The site on this molybdopterin-binding protein from Luteimonas poses a mixed chemical problem. Prolines and aliphatic side chains offer a nonpolar surface, but they lie among charged residues and loop backbone groups that need polar partners if they are taken out of water. A binder has to accommodate both kinds of chemistry at once, and here the candidate is a helical minibinder of 63 residues.

Target sequence: MRRRAALPRFRRVAAGLVALALLPAAAHEHAQDPSLRASQPEPPEIASPVPVPLDEATLAALPRESVSARVHEATLRCEGVPLIALLRASGAIPEGRLGSPHLARYVLADARDGYRVLFSLAELDPGTGNRAAYVVDRCDGKALGDDTGPLRLLVPDDVRAARGVRQLEAITVVVAP

Starting binder sequence: SETERRIAQYEAQIAALRAERAAVPDNRELSNRERTRLWLSIVEAISGVLEMLREEKRKLAAQ

All structures and binding effects here are model predictions, and experiments might show something different.

In the starting complex, the binder's second helix supplies most of the interface. Its N32 hydrogen-bonds to target E45 and the I46 backbone while resting against A47, and its T36 hydrogen-bonds to the side chain and backbone of target S48. Binder W39 lies against target P49, L108, T172 and V174. Farther along, binder V43 and S47 meet target R116, and binder L50 and R54 meet target D113. From the first helix, R18 hydrogen-bonds to the backbone of target R112, and P25 sits against target P51.

## Trial 1: L38M

The replacement L38M, in the binder's second helix, is predicted to destabilize the complex. L38 has no persistent contact with the target, yet with methionine the binder cannot be placed reliably. A flexible chain may support the binder's fold less well than branched leucine, but the contacts offer no explanation. Leucine stays.

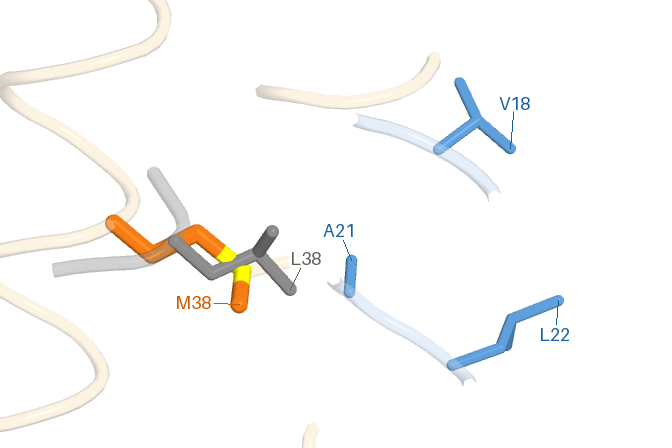
Binder L38M is shown with the old side chain in gray, the new one in orange, and target V18, A21 and L22 in blue. Each close-up shows one of several predicted models, with close polar atoms joined by dashes; the text counts only contacts that most of the models share.

## Trial 2: N32S and L50I

With N32S and L50I together in the second helix, predicted affinity is lower than for the starting design. Serine may be too short to reproduce the hydrogen bonds from N32 to target E45 and I46, while isoleucine changes the shape presented to target D113. The variant's binding geometry is uncertain, and neither replacement can be blamed alone. Both are dropped.

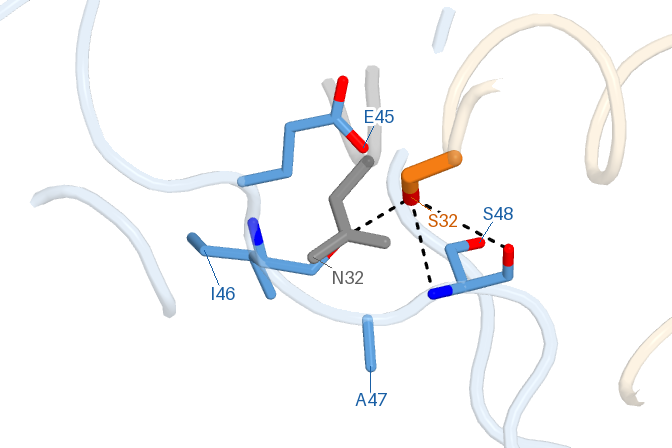
Binder N32S is shown with target E45, I46, A47 and S48.

## Trial 3: R35M

R35M brings a predicted loss. Binder R35, in the second helix, only grazes target S48 and P49, and the methionine variant has no dependable docking arrangement. Removing a charge might matter near the acidic parts of the site, although such light contacts cannot establish that. The starting design remains the best so far.

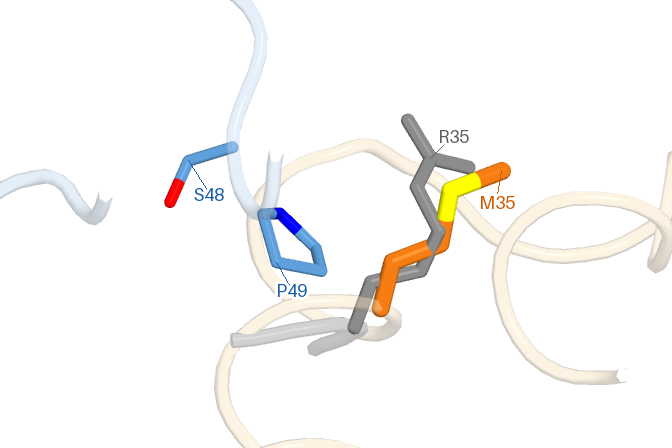
Binder R35M appears beside target S48 and P49.

## Trial 4: L30Q and N32D

The pair L30Q and N32D is computed to be unfavorable. L30 lies in the binder's connecting loop without a lasting target partner, whereas N32 bonds to target E45 and the I46 backbone. Aspartate lacks the amide's hydrogen-bond donor and would put a negative charge near E45. That is a plausible cause, but the variant's placement is uncertain and L30Q may contribute. Neither is kept.

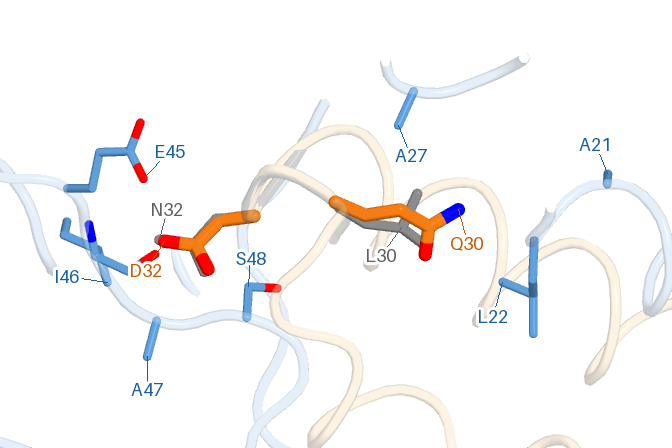
The N32D and L30Q variant is laid onto the earlier pose, with target A21, L22, A27 and E45 through S48.

## Trial 5: R18N and W39F

Combining R18N in the first helix with W39F in the second is predicted to stabilize the complex. N18 gives up the arginine's hydrogen bond to the target R112 backbone and finds no regular partner. F39 keeps the tryptophan's contacts with target P49, T172 and V174, but not L108.

The binder also shifts, bringing its V24 against target P49 and loosening its L50 from target D113. A smaller aromatic ring may let the helix settle better on the nonpolar patch, although the effects of the two replacements cannot be separated. Both enter the best design so far.

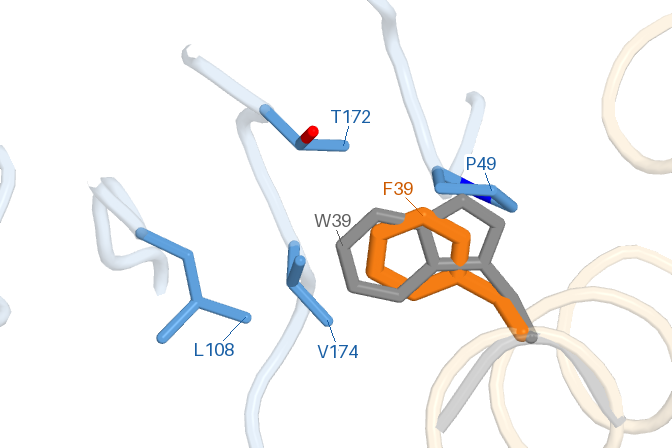
Binder W39F is shown among target P49, L108, T172 and V174.

## Trial 6: L40F

L40F produces a large predicted loss. Binder L40, next to F39 in the second helix, rests on target V174; with phenylalanine, no trustworthy pose emerges. Both side chains are hydrophobic, so the likely difficulty is fitting a broad, rigid ring where leucine sits. L40 is retained.

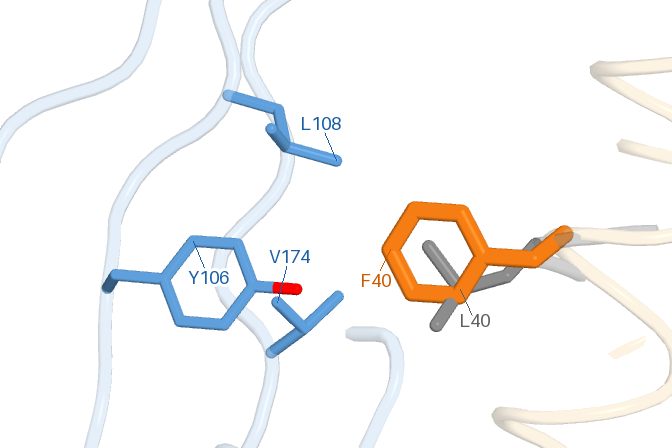
Binder L40F is shown with target Y106, L108 and V174.

## Trial 7: E44D and L50I

Making E44D and L50I in the second helix leaves predicted affinity about the same. E44 has no consistent target contact, and D44 merely brushes target R116. I50 packs against target D113, where leucine only skims R112, D113 and G114. These closer contacts bring no evident net benefit, and the pair is not carried forward.

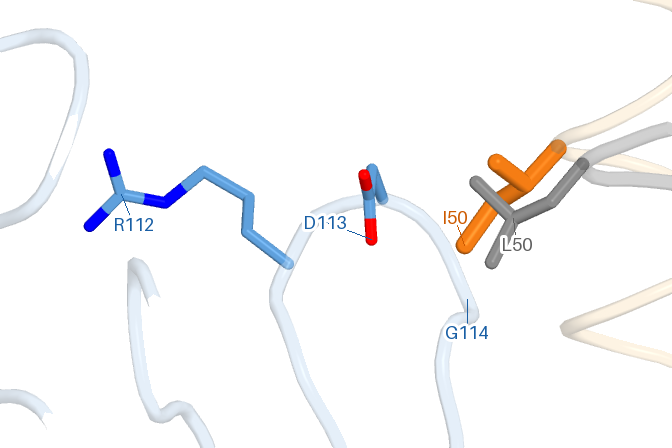
Binder L50I appears with target R112, D113 and G114.

## Trial 8: L50G

L50G is computed to be favorable. Glycine has only a glancing contact with target D113, but other residues gain packing: binder F39 and V43 against target L108, and binder R54 against D113. The hydrogen bond from binder S47 to target R116 is lost.

Glycine usually costs a helix some stability. Here, removing the side chain may repay that cost by letting neighboring residues approach the target more closely. G50 joins N18 and F39 in the best design so far.

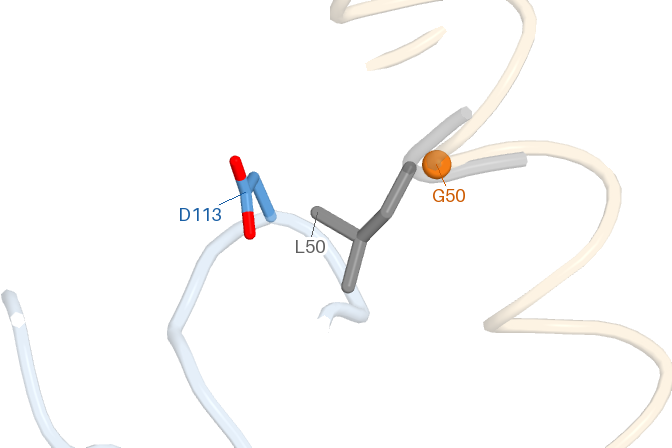
Binder L50G is shown near target D113, with the old binder laid onto the new pose.

## Trial 9: R54Q

Predicted affinity is lower with R54Q. Late in the second helix, R54 lies against target D113, hydrogen-bonds to its backbone and forms a salt bridge with its carboxylate. Glutamine still offers D113 a hydrogen bond, but it is shorter and neutral. The lost charge pairing and reach probably account for the result, and arginine stays.

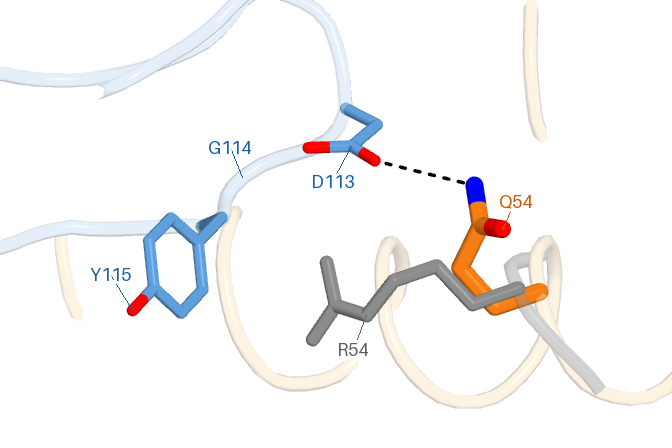
Binder R54Q is shown with target D113, G114 and Y115.

## Trial 10: V43K

V43K is predicted to destabilize the complex greatly. In the middle of the second helix, V43 contacts target L108 and R116, and its backbone hydrogen-bonds to R116. Lysine trades these interactions for packing and a salt bridge with target D110. The new ion pair presumably cannot repay the lost contacts and the cost of drawing a long, charged side chain out of water. The replacement is rejected.

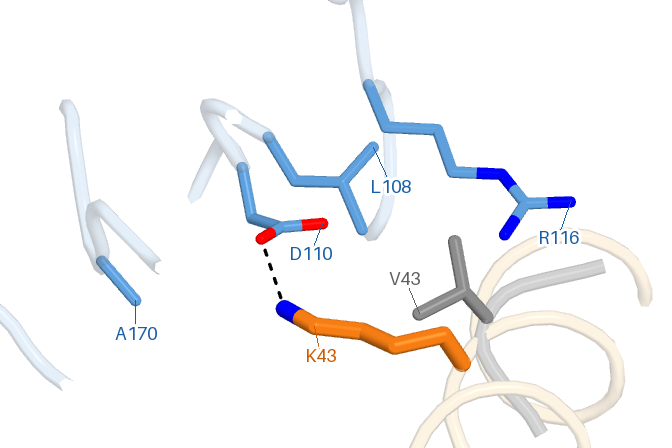
Binder V43K appears among target L108, D110, R116 and A170.

## Trial 11: P25D and E44K

The variant carrying P25D and E44K is inferior by the score. At the end of the first helix, P25 sits against target P51, whereas aspartate makes only faint contact with P49 and P51. Position 44 stays at the fringe of target R116 despite its reversed charge.

Elsewhere, binder R35 gains packing with target P49 and binder S47 bonds to R116 again, while binder V43 leaves target L108. Losing the contact between proline rings may matter, but this trial does not isolate it. Both replacements are discarded.

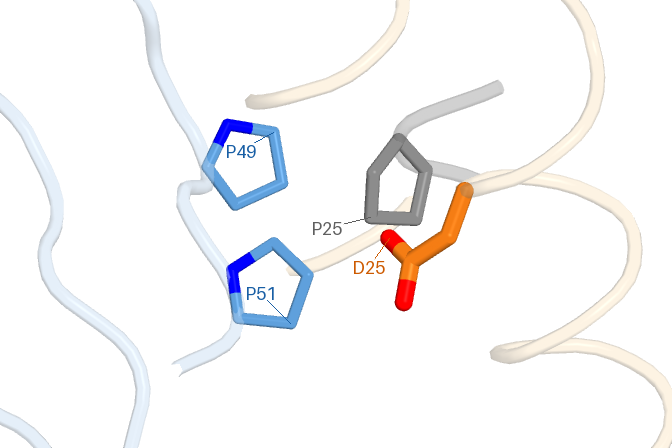
Binder P25D is shown beside target P49 and P51.

## Trial 12: E20H

With E20H, predicted affinity is much lower. E20, in the first helix, makes no sustained contact with the target, and the histidine variant's position on the target is unresolved. An effect on the binder's own structure or charge is possible, but the interface does not explain this result. Glutamate is kept.

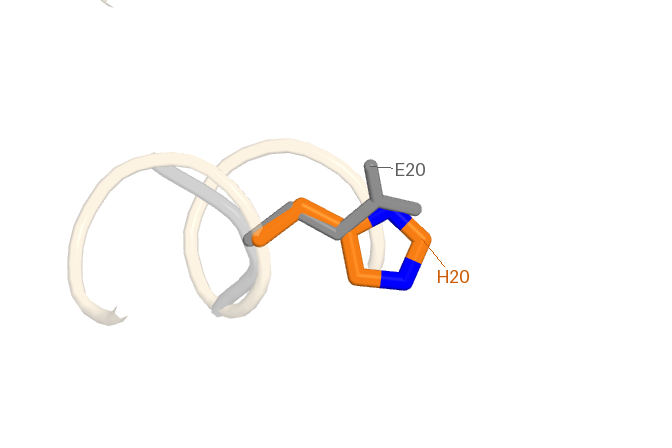
The E20H variant is laid onto the earlier pose, with no target residue close enough to draw.

## Trial 13: P25K and E34R

Together, P25K and E34R give a predicted loss. K25 still lies against target P51, and position 34, in the second helix, has no stable target partner in either form. Binder N32 and R35 gain packing with target E45 and P49, respectively, while binder F39 loses target V174.

Both variants that replace P25 fare worse, which suggests a role for its rigid ring, although each carries a second replacement. The best design so far is unchanged.

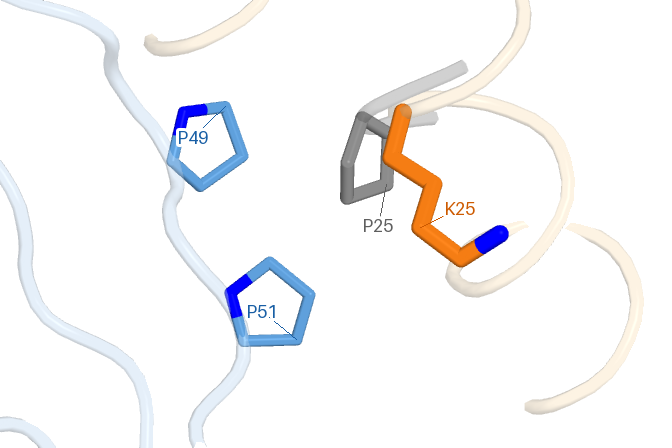
Binder P25K appears with target P49 and P51.

## Trial 14: E29S

E29S is computed to be roughly neutral. Neither glutamate nor serine at this binder loop position engages the target steadily. Binder R21 gains packing against target D110, and binder N32 against target E45, without a clear overall effect. Serine seems tolerated but is not adopted.

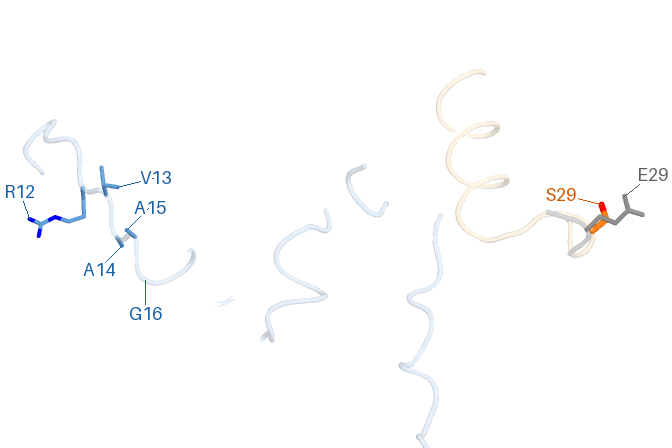
Binder E29S is shown with target R12, V13, A14, A15 and G16.

## Trial 15: E44M

Predicted affinity is essentially unchanged by E44M. Methionine, like glutamate, only brushes target R116 from the second helix, and binder V43 loses its packing with target L108. Since removing the negative charge costs so little, E44 is probably not an important partner for R116. The design keeps E44.

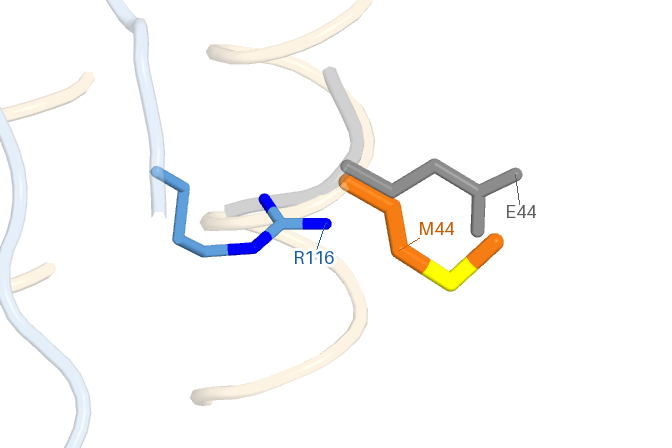
Binder E44M is shown near target R116.

## Trial 16: V43T

V43T yields a predicted gain. T43 preserves the hydrogen bond from its own backbone to target R116 but gives up valine's packing against L108 and R116. Binder F39 also loses contact with target L108 and V174, while binder N32 gains packing against target E45.

Threonine has nearly the shape of valine, with a hydroxyl in place of a methyl group. It may suit this boundary between nonpolar and charged residues without the length and charge of lysine, though the contacts alone do not explain the gain. T43 is carried forward.

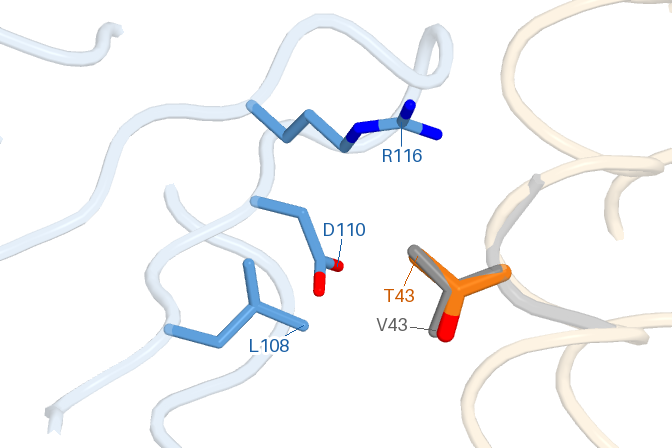
Binder V43T appears with target L108, D110 and R116.

## Trial 17: G50N

G50N is computed to be strongly unfavorable. Where glycine just skims target D113, asparagine presses against target R112 and hydrogen-bonds to it, and the binder shifts. Binder T36, F39 and L40 gain packing with target V174, P51 and L108, respectively. Meanwhile, the first helix loses the contact of I14 with target D113, the salt bridge from R21 to target D110, and the contact of P25 with target P49.

The new polar interaction seems to favor a poorer overall seating of the binder. Glycine is retained.

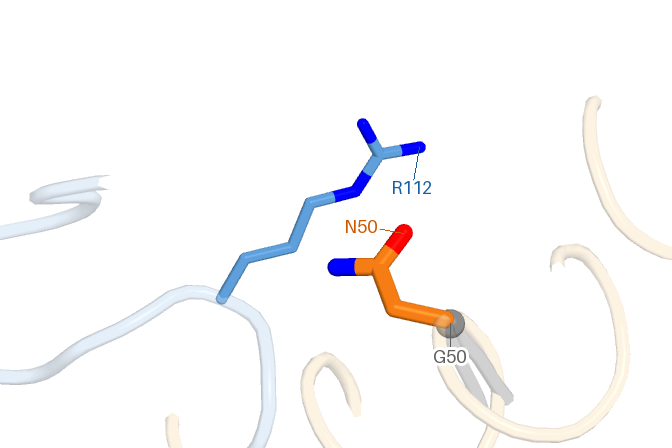
Binder G50N is shown with target R112, with the old binder laid onto the new pose.

## The resulting design

The best design overall comes from trial 16 and carries R18N, W39F, V43T and L50G. Its predicted affinity is much higher than that of the starting design, and its interface is modelled with confidence.

Final binder sequence: SETERRIAQYEAQIAALNAERAAVPDNRELSNRERTRLFLSITEAISGVGEMLREEKRKLAAQ

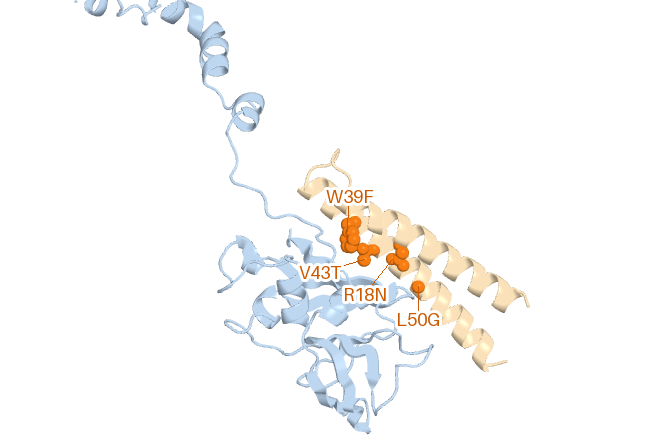
The whole final complex shows the target in pale blue and the binder in pale orange, with side chains that differ from the start as orange spheres.

## What this target wants from a binder

The predictions favor a second helix with a nonpolar center and polar anchors on either side. At one end, the amide of binder N32 and the hydroxyl of T36 hydrogen-bond to the target loop from E45 to S48. In the center, aromatic F39 covers target P49 and T172, and aliphatic L40 covers V174. Beyond them, the binder's T43 backbone and S47 both bond to target R116 in the final model, and the long, positive R54 pairs with target D113. The first helix adds I14 against target D113, a salt bridge from R21 to target D110, and P25 against target P49 and P51.

Compact residues are favored at binder positions 43 and 50, with threonine and glycine the best of those tried. The predictions argue against phenylalanine at 40, lysine at 43, asparagine at 50 and glutamine at 54. They also support keeping E20, R35 and L38 despite their sparse target contacts and, less certainly, N32 and P25. A new hydrogen bond or salt bridge can accompany a large predicted loss, so each is best judged by what happens to the fit of the whole interface.